# Editing a nanobody against chemotaxis protein CheW

The target was chemotaxis protein CheW from a Bacillota bacterium.

Target sequence: MLKQFVVFQLEDELYGIDIHQVMRIEKMLPLTRVPNAPSFVIGVCNLRGSVVPVIDLKKRLALPSRQDENAKIIIVNAGKQVVGMTIDATVDVSSIESDEIEPSPALVTGIDAQFIQGVAKISNRLLIILDMERVLTVDQFNVLENMD

Starting nanobody, numbered sequentially along the chain: QVQLVESGGGSVQAGGSLRLSCAASGNPDDLQVMGWFRQGPGKEREGVASILLYVDHTYYTDSVKGRFTISQDNAKNTIYLQMNSLKPEDTAMYFCAGGGEYSTDPLNPGFMDYWGRGTQVTVSS

Predicted starting complex, target first:
């Protein structure tokens, strides 16, 4: 089965999200801070009349995080949540056969395997495919779900 | 509100080339995808080429691969369709379209939110 992924960059590595989960890609939007939110929550934005929480994806994945004013926000819908995530750059859309997606060895990626759906090879580089439901589904998001 | 205005249509002999342009105005930042669609006499509207604007990824229907090229100029909020090696069967009204959300089938006209008025392309044998 051929699957399509939006490929983006965090630091020097390539990450992918199933294109069915991507709603929009935005330039950096004005964000309103949320008191007592988890540290990876940057704030909320008004996206076309809806309040959408925005997370620092590098912090969510325990990667070094640097604020970059040229960053973009990917708006995703994974299950019951619509969330924005900051990324360093968009790269491409890649089509990959589902049987070419392999389980991730945790030592290779440097991020917690619970967040990884699998890995694939594109253009001689490793693509880390994120499990967006695991990345977005935490008890800490219950407060943000009730804000819409 | 997004407005789409096509230009560049016309008549050409088979084997010739044309370049279509589509300028987006009003609220062009709402657009995530743009594309070209065509409708020939007695046929349904079909996708020709589309581009995911923020990723710069392109899609083409099989009958135009290698002959047509879609591209964009972000500074002008404009997309182009370079049509080379034109055939009489390419004769159609060509429409620019745009969508506000990503689509897994950006050549399907049902996923587009905004439409231009169209520009006629006629290829004579």
């Amino acid at each position: 089965m051929l699957k399509q992924f939006v490929v983006f960059q965090l630091e020097d590595e390539l990450y992918g999200i199933d294109i069915h989960q991507v709603m929009r890609i935005e330039k950096m939007l004005p964000l309103t801070r949320v008191p007592n939110a988890p540290s990876f929550v940057i704030g909320v934005c008004n996206l076309r009349g809806s309040v959408v929480p925005v997370i620092d994806l590098k912090k969510r994945l325990a990667l070094p995080s640097r604020q970059d004013e040229n960053a973009k926000i990917i708006i995703v819908n994974a299950g019951k949540q619509v969330v924005g995530m900051t990324i360093d750059a968009t790269v491409d859309v890649s089509s990959i056969e589902s049987d070419e997606i392999e389980p991730s060895p945790a030592l290779v990626t440097g991020i917690d395997a619970q967040f990884i759906q699998g890995v694939a090879k594109i253009s001689n580089r490793l693509l880390i495919i994120l499990d967006m439901e695991r990345v977005l589904t935490v008890d800490q998001f219950n407060v943000l779900e009730n804000m819409d | 509100q997004v407005q789409l205005v096509e230009s560049g249509g016309g008549s050409v002999q088979a084997g010739g080339s044309l370049r279509l342009s589509c300028a987006a105005s009003g609220n062009p930042d709402d657009l995530q995808v743009m594309g070209w669609f065509r409708q020939g006499p007695g046929k349904e509207r079909e996708g020709v080429a589309s581009i995911l604007l923020y990723v710069d990824h392109t899609y083409y229907t099989d009958s135009v691969k290698g002959r047509f090229t879609i591209s964009q100029d972000n500074a002008k909020n404009t997309i182009y369709l370079q049509m080379n090696s034109l055939k009489p069967e390419d004769t159609a009204m060509y429409f620019c379209a745009g969508g506000g959300e990503y689509s897994t089938d950006p050549l399907n006209p049902g996923f587009m939110d905004y439409w231009g008025r169209g520009t006629q392309v006629t290829v004579s044998s």

All structures and binding changes here were computed predictions, not measurements.

## Y54Q

The binder's Tyr54, in CDR2, rested against CheW's Ile25 and made a backbone hydrogen bond with Thr90. Glutamine left predicted binding essentially unchanged. It kept those contacts and added hydrogen bonding to the target's Lys72, suggesting that the aromatic ring was dispensable. The starting design remained the template.

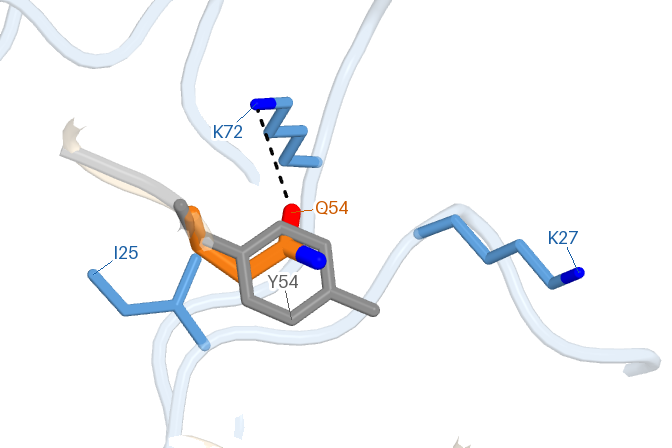
Y54Q near Ile25, Lys27 and Lys72, with the old side chain gray, the new one orange and target residues blue. Each close-up shows one of several predicted models, with close polar atoms joined by dashes; only those that persist from model to model count as bonds in the text.

## Y59D and Y102R

The binder's Tyr59 (CDR2) only grazed CheW's Gln4 and Val93. Tyr102 (CDR3) lay against the target's Ile19, Val22 and Ile25, hydrogen bonding backbone to backbone with Met23.

This mutant underperformed badly in silico and could not be placed reliably on CheW. A charged arginine in that hydrophobic patch was a plausible cause, though Asp59 may have contributed.

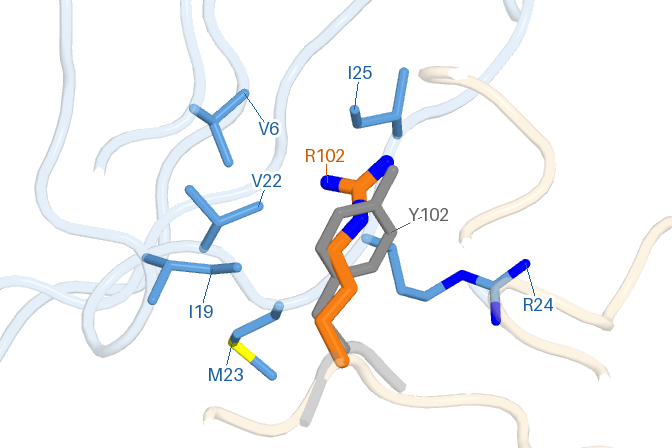
Y102R overlaid on the template's pose, near Ile19, Val22, Met23 and Ile25.

## Y54N and Y102A

This pair replaced the binder's tyrosines facing CheW's Ile25 and the neighboring Ile19/Val22 patch. It was predicted to diminish binding severely, and no dependable complex emerged. Alanine may have been too small to cover the patch, but its effect could not be separated from Asn54's.

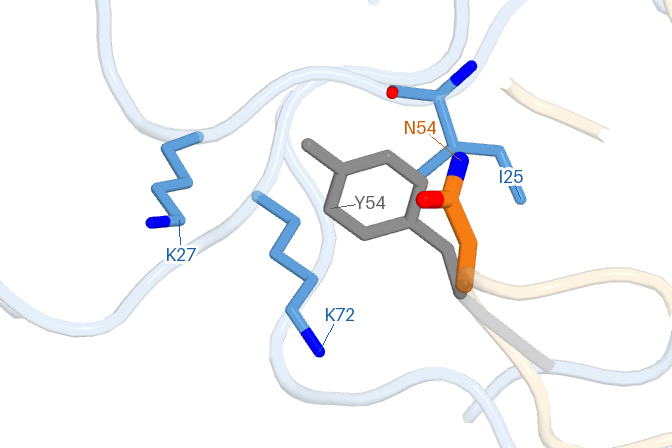
Y54N overlaid on the template's pose, near Ile25, Lys27 and Lys72.

## Q32W, Y59T, S103Y and T104Q

The binder's Gln32 (CDR1) leaned on CheW's Arg24 and hydrogen bonded to the Ile25 backbone. Tyr59 was peripheral, while in CDR3, Ser103 brushed the target's Ile19 and Thr104 met His20.

The mutant fell far below the template in silico, with its placement uncertain. Two new aromatics might have crowded the interface, but no single edit could be blamed.

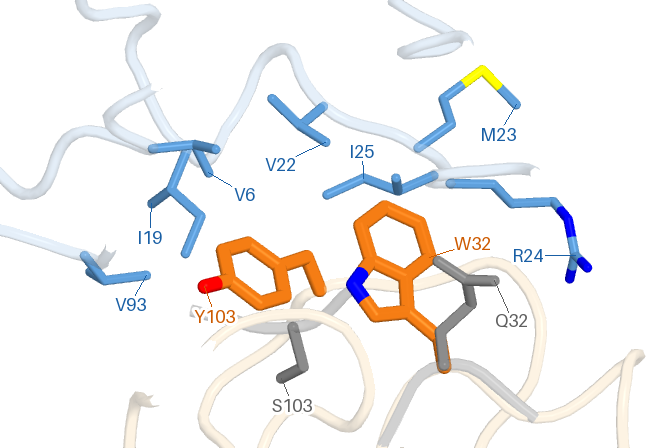
Q32W and S103Y overlaid on the template's pose, near Ile19, Arg24 and Ile25.

## D30S

The binder's Asp30, in CDR1, made a backbone hydrogen bond with CheW's Arg24. Serine was predicted to diminish binding. That bond survived, but neighboring Asp29 lost its own to Arg24. Aspartate may have helped shape the loop or complemented the positive charge nearby.

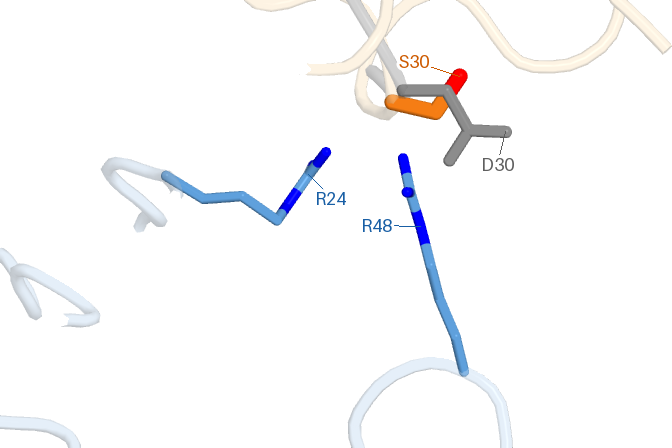
D30S near Arg24 and Arg48.

## Y102V

Here the binder's Tyr102, on CheW's Ile19, Val22 and Ile25, was changed alone. The mutant outperformed the template in silico and took its place.

Valine retained Ile19, Val22 and the Met23 backbone bond, and traded Ile25 for packing against Met23 and Arg24. The binder's Thr104 also reached Ile19. A compact, β-branched residue probably suited this pairing with a target strand.

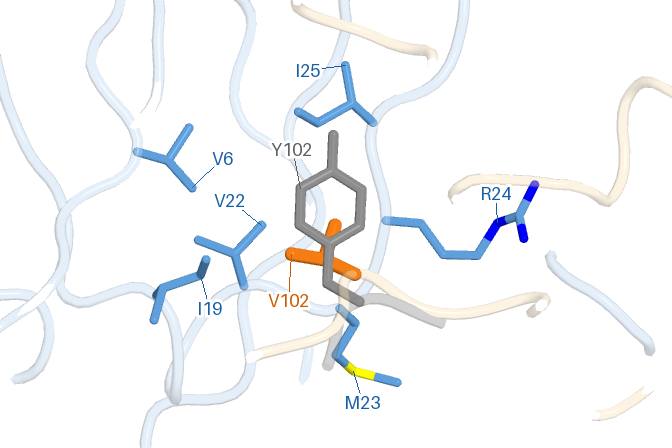
Y102V among Ile19, Val22, Met23, Arg24 and Ile25.

## D29T and Y54E

The binder's Asp29 (CDR1) made a backbone hydrogen bond with CheW's Arg24, and Tyr54 contacted Ile25 and Thr90. Together the edits were predicted to boost binding, so both entered the template.

Thr29 preserved the Arg24 bond. Glu54 kept tyrosine's contacts, adding salt bridges to the target's Lys27 and Lys72 and a backbone bond with Lys72. Charge pairing may have helped, but neither edit was tested alone.

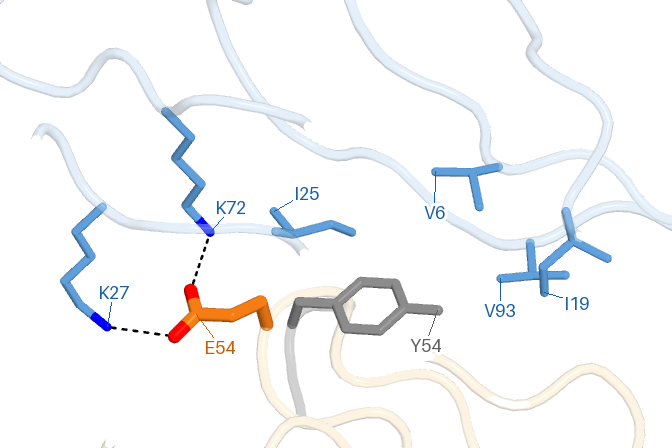
Y54E near Ile25, Lys27 and Lys72.

## L53I, G100E, V102F and T104N

The binder's Leu53 (CDR2) had no persistent contact, and Gly100 (CDR3) made backbone bonds with CheW's Arg24 and Arg48. Val102 occupied the hydrophobic patch, and Thr104 touched Ile19 and His20. In silico, this mutant roughly tied the template, which was retained.

Glu100 formed a salt bridge with Arg48, Phe102 reached the target's Val6 and Ile25, and Asn104 hydrogen bonded with Gln4 and His20. Ile53 stayed uninvolved. Meanwhile, Glu54 lost its Lys27 bridge and Lys72 backbone bond, so gains and losses may have cancelled.

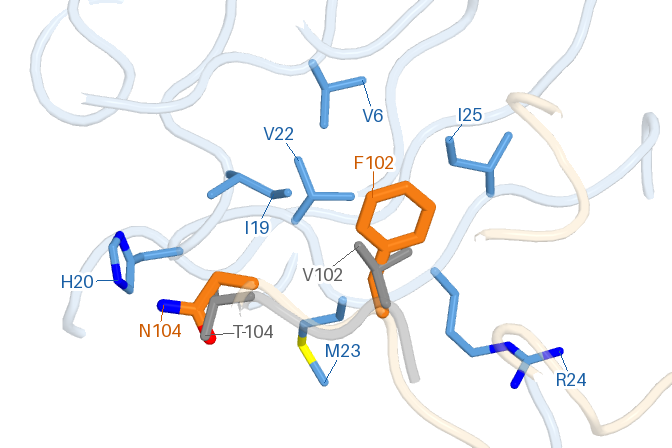
V102F and T104N near Val6, Ile19, His20, Val22 and Ile25.

## G100S

The binder's Gly100, with its backbone bonds to CheW's Arg24 and Arg48, became serine. Predicted binding hardly moved, and the template stood. Ser100 kept only the Arg24 bond, but the binder's Asp30 gained a salt bridge with Arg48, perhaps compensating.

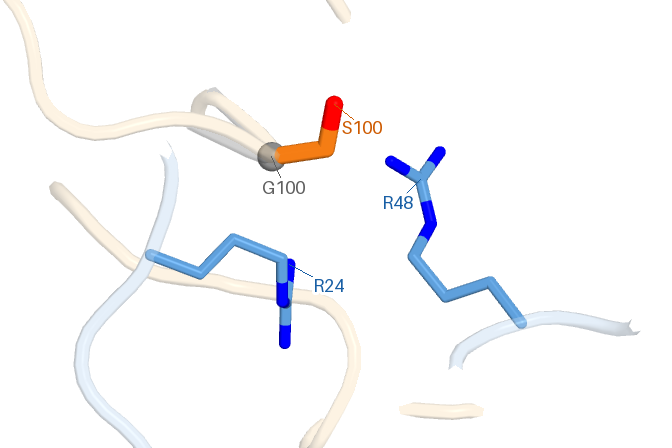
G100S near Arg24 and Arg48.

## Y59V

The binder's Tyr59 skimmed CheW's Gln4, Ile19 and Val93. Valine performed comparably in silico and was not adopted. It made no lasting contact, while the binder's Gln32 and Val55 picked up Ile25 and Thr90, respectively. The tyrosine apparently contributed little.

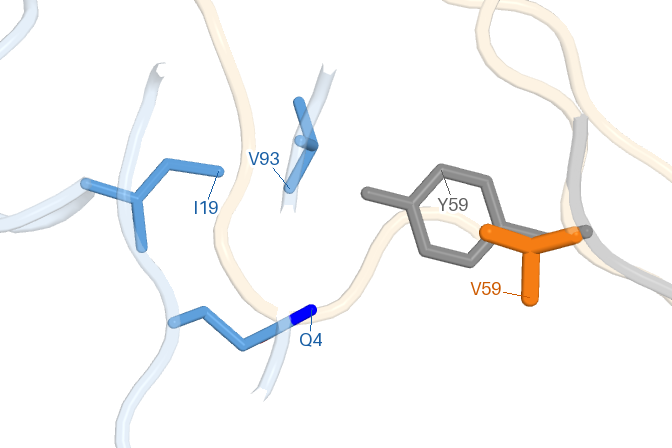
Y59V near Gln4, Ile19 and Val93.

## L52G

The binder's Leu52, in CDR2, only lightly touched CheW's Ile19 and Val93. Glycine was predicted to diminish binding drastically, leaving no trustworthy complex. Such slight contacts did not explain the drop. Leucine may have supported the loop, which glycine would make more flexible.

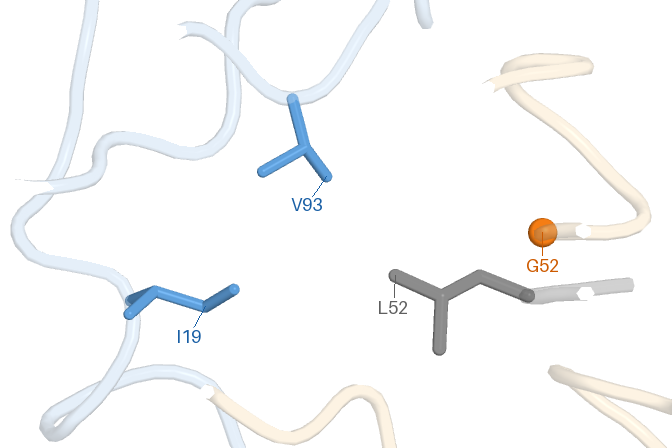
L52G near Ile19 and Val93.

## V55F, Y59W, G100P and T104I

The binder's Val55 (CDR2) sat against CheW's Asp92, with Tyr59 at the margin. Gly100 bonded with Arg24 and Arg48, and Thr104 touched Ile19 and His20. The combination underperformed in silico.

Phe55 spread across the target's Val6, Ile25 and Thr90 through Val93, Trp59 stayed marginal, and Pro100 packed against Arg48. However, Ile104 lost Ile19, and Glu54 lost its Lys27 bridge and its backbone bonds. The bulky ring may have displaced CDR2, though any of the edits could have been responsible.

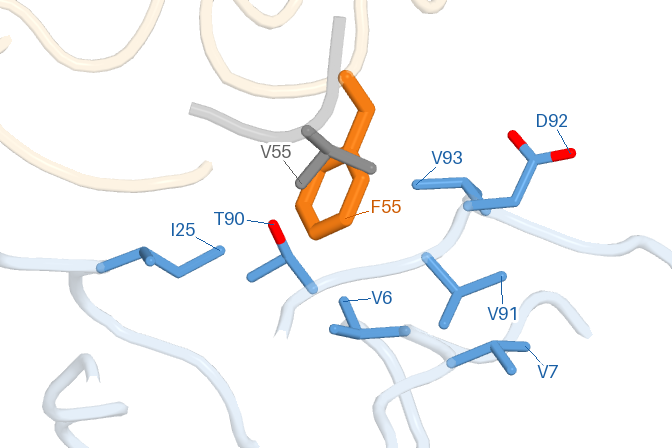
V55F near Val6, Ile25 and Thr90 through Val93.

## E54A, G100E, S103T and T104N

The binder's Glu54 engaged CheW's Ile25, Lys27, Lys72 and Thr90, and Gly100 bonded with Arg24 and Arg48. Ser103 grazed Ile19, while Thr104 touched Ile19 and His20. This set was predicted to boost binding and became the template.

Ala54 kept only Ile25, so the lysine salt bridges appeared dispensable. Glu100 paired with Arg48, Asn104 added hydrogen bonds with Gln4 and His20, and Thr103 remained peripheral. Those polar contacts may have helped, but Glu100 and Asn104 had earlier appeared together without a net gain, leaving the credit unresolved.

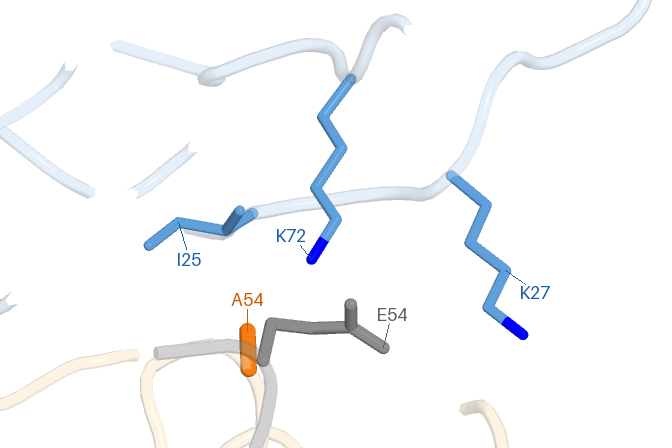
E54A near Ile25, Lys27 and Lys72.

## E100L and P106A

The binder's Glu100 bridged to CheW's Arg48 and made a backbone bond with Arg24, whereas Pro106 (CDR3) had no stable contact. The edits made no real difference in silico and were dropped.

Leu100 kept the Arg24 bond and packed against Arg48, so a charge seemed optional. Ala106 remained uninvolved, and the binder's contacts with Gln4 and His20 were reshuffled.

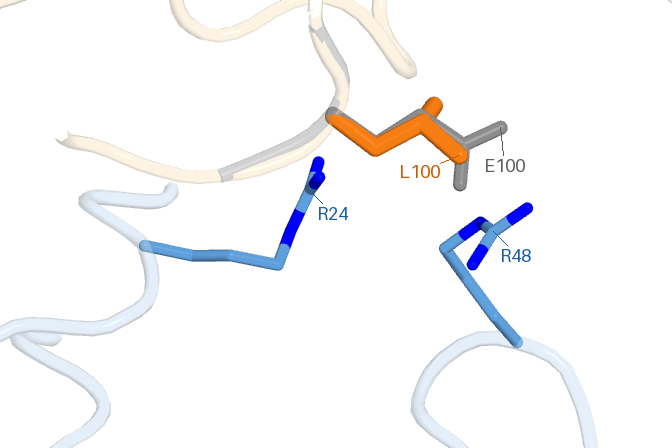
E100L near Arg24 and Arg48.

## V55L

In this template, the binder's Val55 rested on CheW's Thr90. Leucine left predicted binding level and was not kept. It additionally reached the target's Val6, Ile25 and Asp92, but broader contact brought no evident benefit.

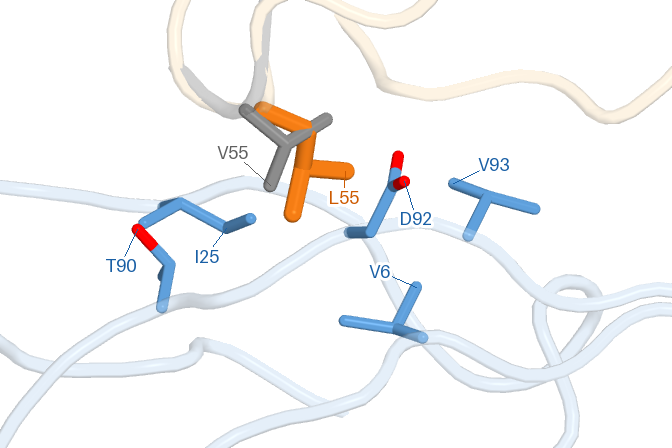
V55L near Val6, Ile25, Thr90 and Asp92.

## L52I

The binder's Leu52, still just brushing CheW's Ile19 and Val93, became isoleucine. The mutant matched the template in silico without replacing it. Its light contacts were the same. Beside the glycine result, this suggested that hydrophobic bulk mattered more than exact branching.

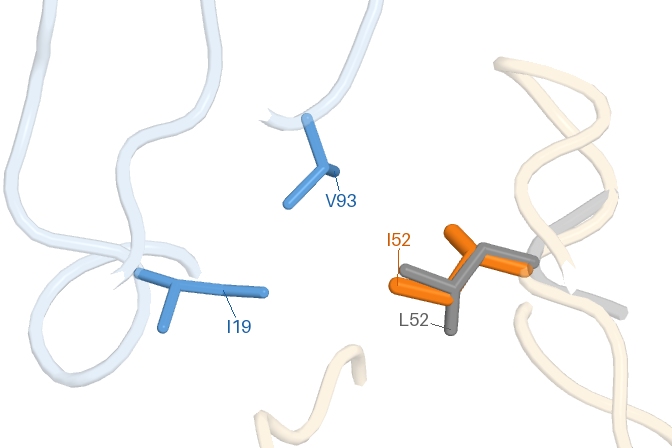
L52I near Ile19 and Val93.

## A54Y

The binder's Ala54 touched only CheW's Ile25. Restoring tyrosine had no appreciable effect on predicted binding, so alanine stayed. The backbone bond with Thr90 returned, but this position again seemed tolerant of very different side chains.

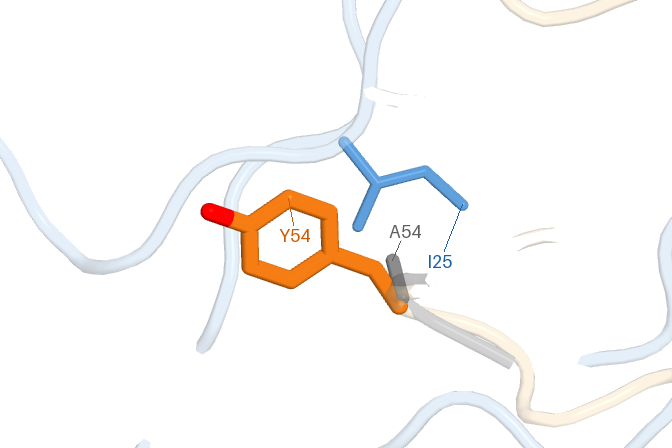
A54Y beside Ile25.

## H57G and E101D

The binder's His57 (CDR2) hydrogen bonded to CheW's Asp92 and lay against Val93, while Glu101 (CDR3) grazed Met23. The mutant underperformed by a wide margin in silico and was discarded.

Gly57 lost touch with the target, although Asp101 gained a salt bridge with Arg48. Removing histidine's grip was the likelier cause, but the edits were not separated.

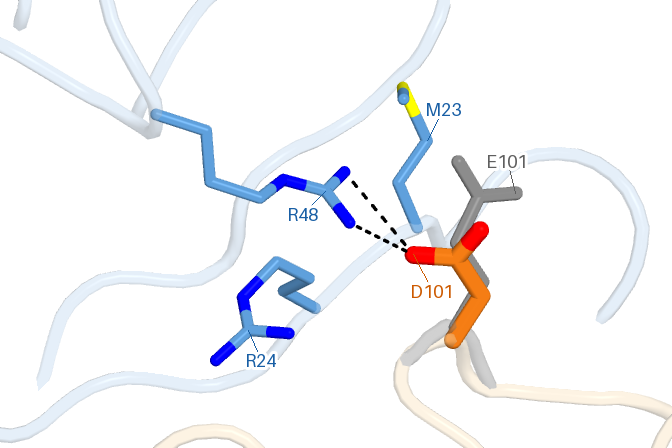
E101D near Met23, Arg24 and Arg48.

## The best design and what CheW favors

The best design carried D29T, Y54A, G100E, Y102V, S103T and T104N. It far outperformed the start in silico, with a confidently modelled interface.

Its sequence: QVQLVESGGGSVQAGGSLRLSCAASGNPTDLQVMGWFRQGPGKEREGVASILLAVDHTYYTDSVKGRFTISQDNAKNTIYLQMNSLKPEDTAMYFCAGGEEVTNDPLNPGFMDYWGRGTQVTVSS

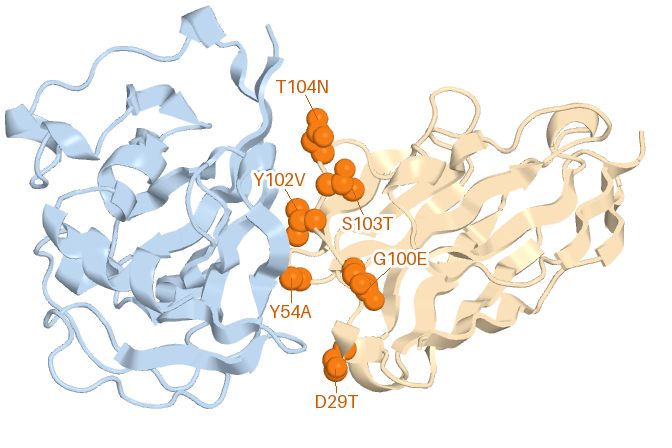
The final complex, with CheW pale blue, the binder pale orange and side chains differing from the start as orange spheres.

The predictions favored a binder anchored along CheW's Val22–Ile25 strand. Binder position 102 paired with the Met23 backbone and suited a hydrophobic side chain covering Ile19 and Val22, with valine giving the only improvement traced to a single edit. Positions 29, 30 and 100 held Arg24 through backbone bonds, with aspartate preferred over serine at 30, and Gln32 bonded to Ile25.

Around that core, the predictions supported leucine or isoleucine at 52 and keeping His57 against the target's Asp92 and Val93. Asparagine at 104 fitted beside Gln4 and His20, though its own contribution was unproven. Binder positions 54, 59 and 100 were more permissive, and 55 accepted valine or leucine.

The clearest thing to avoid was glycine at 52. Arginine or alanine at 102, glycine at 57 and large aromatics at 32, 55 or 103 were also suspect, but only from combined edits. Extra salt bridges or broader packing did not reliably improve predicted binding.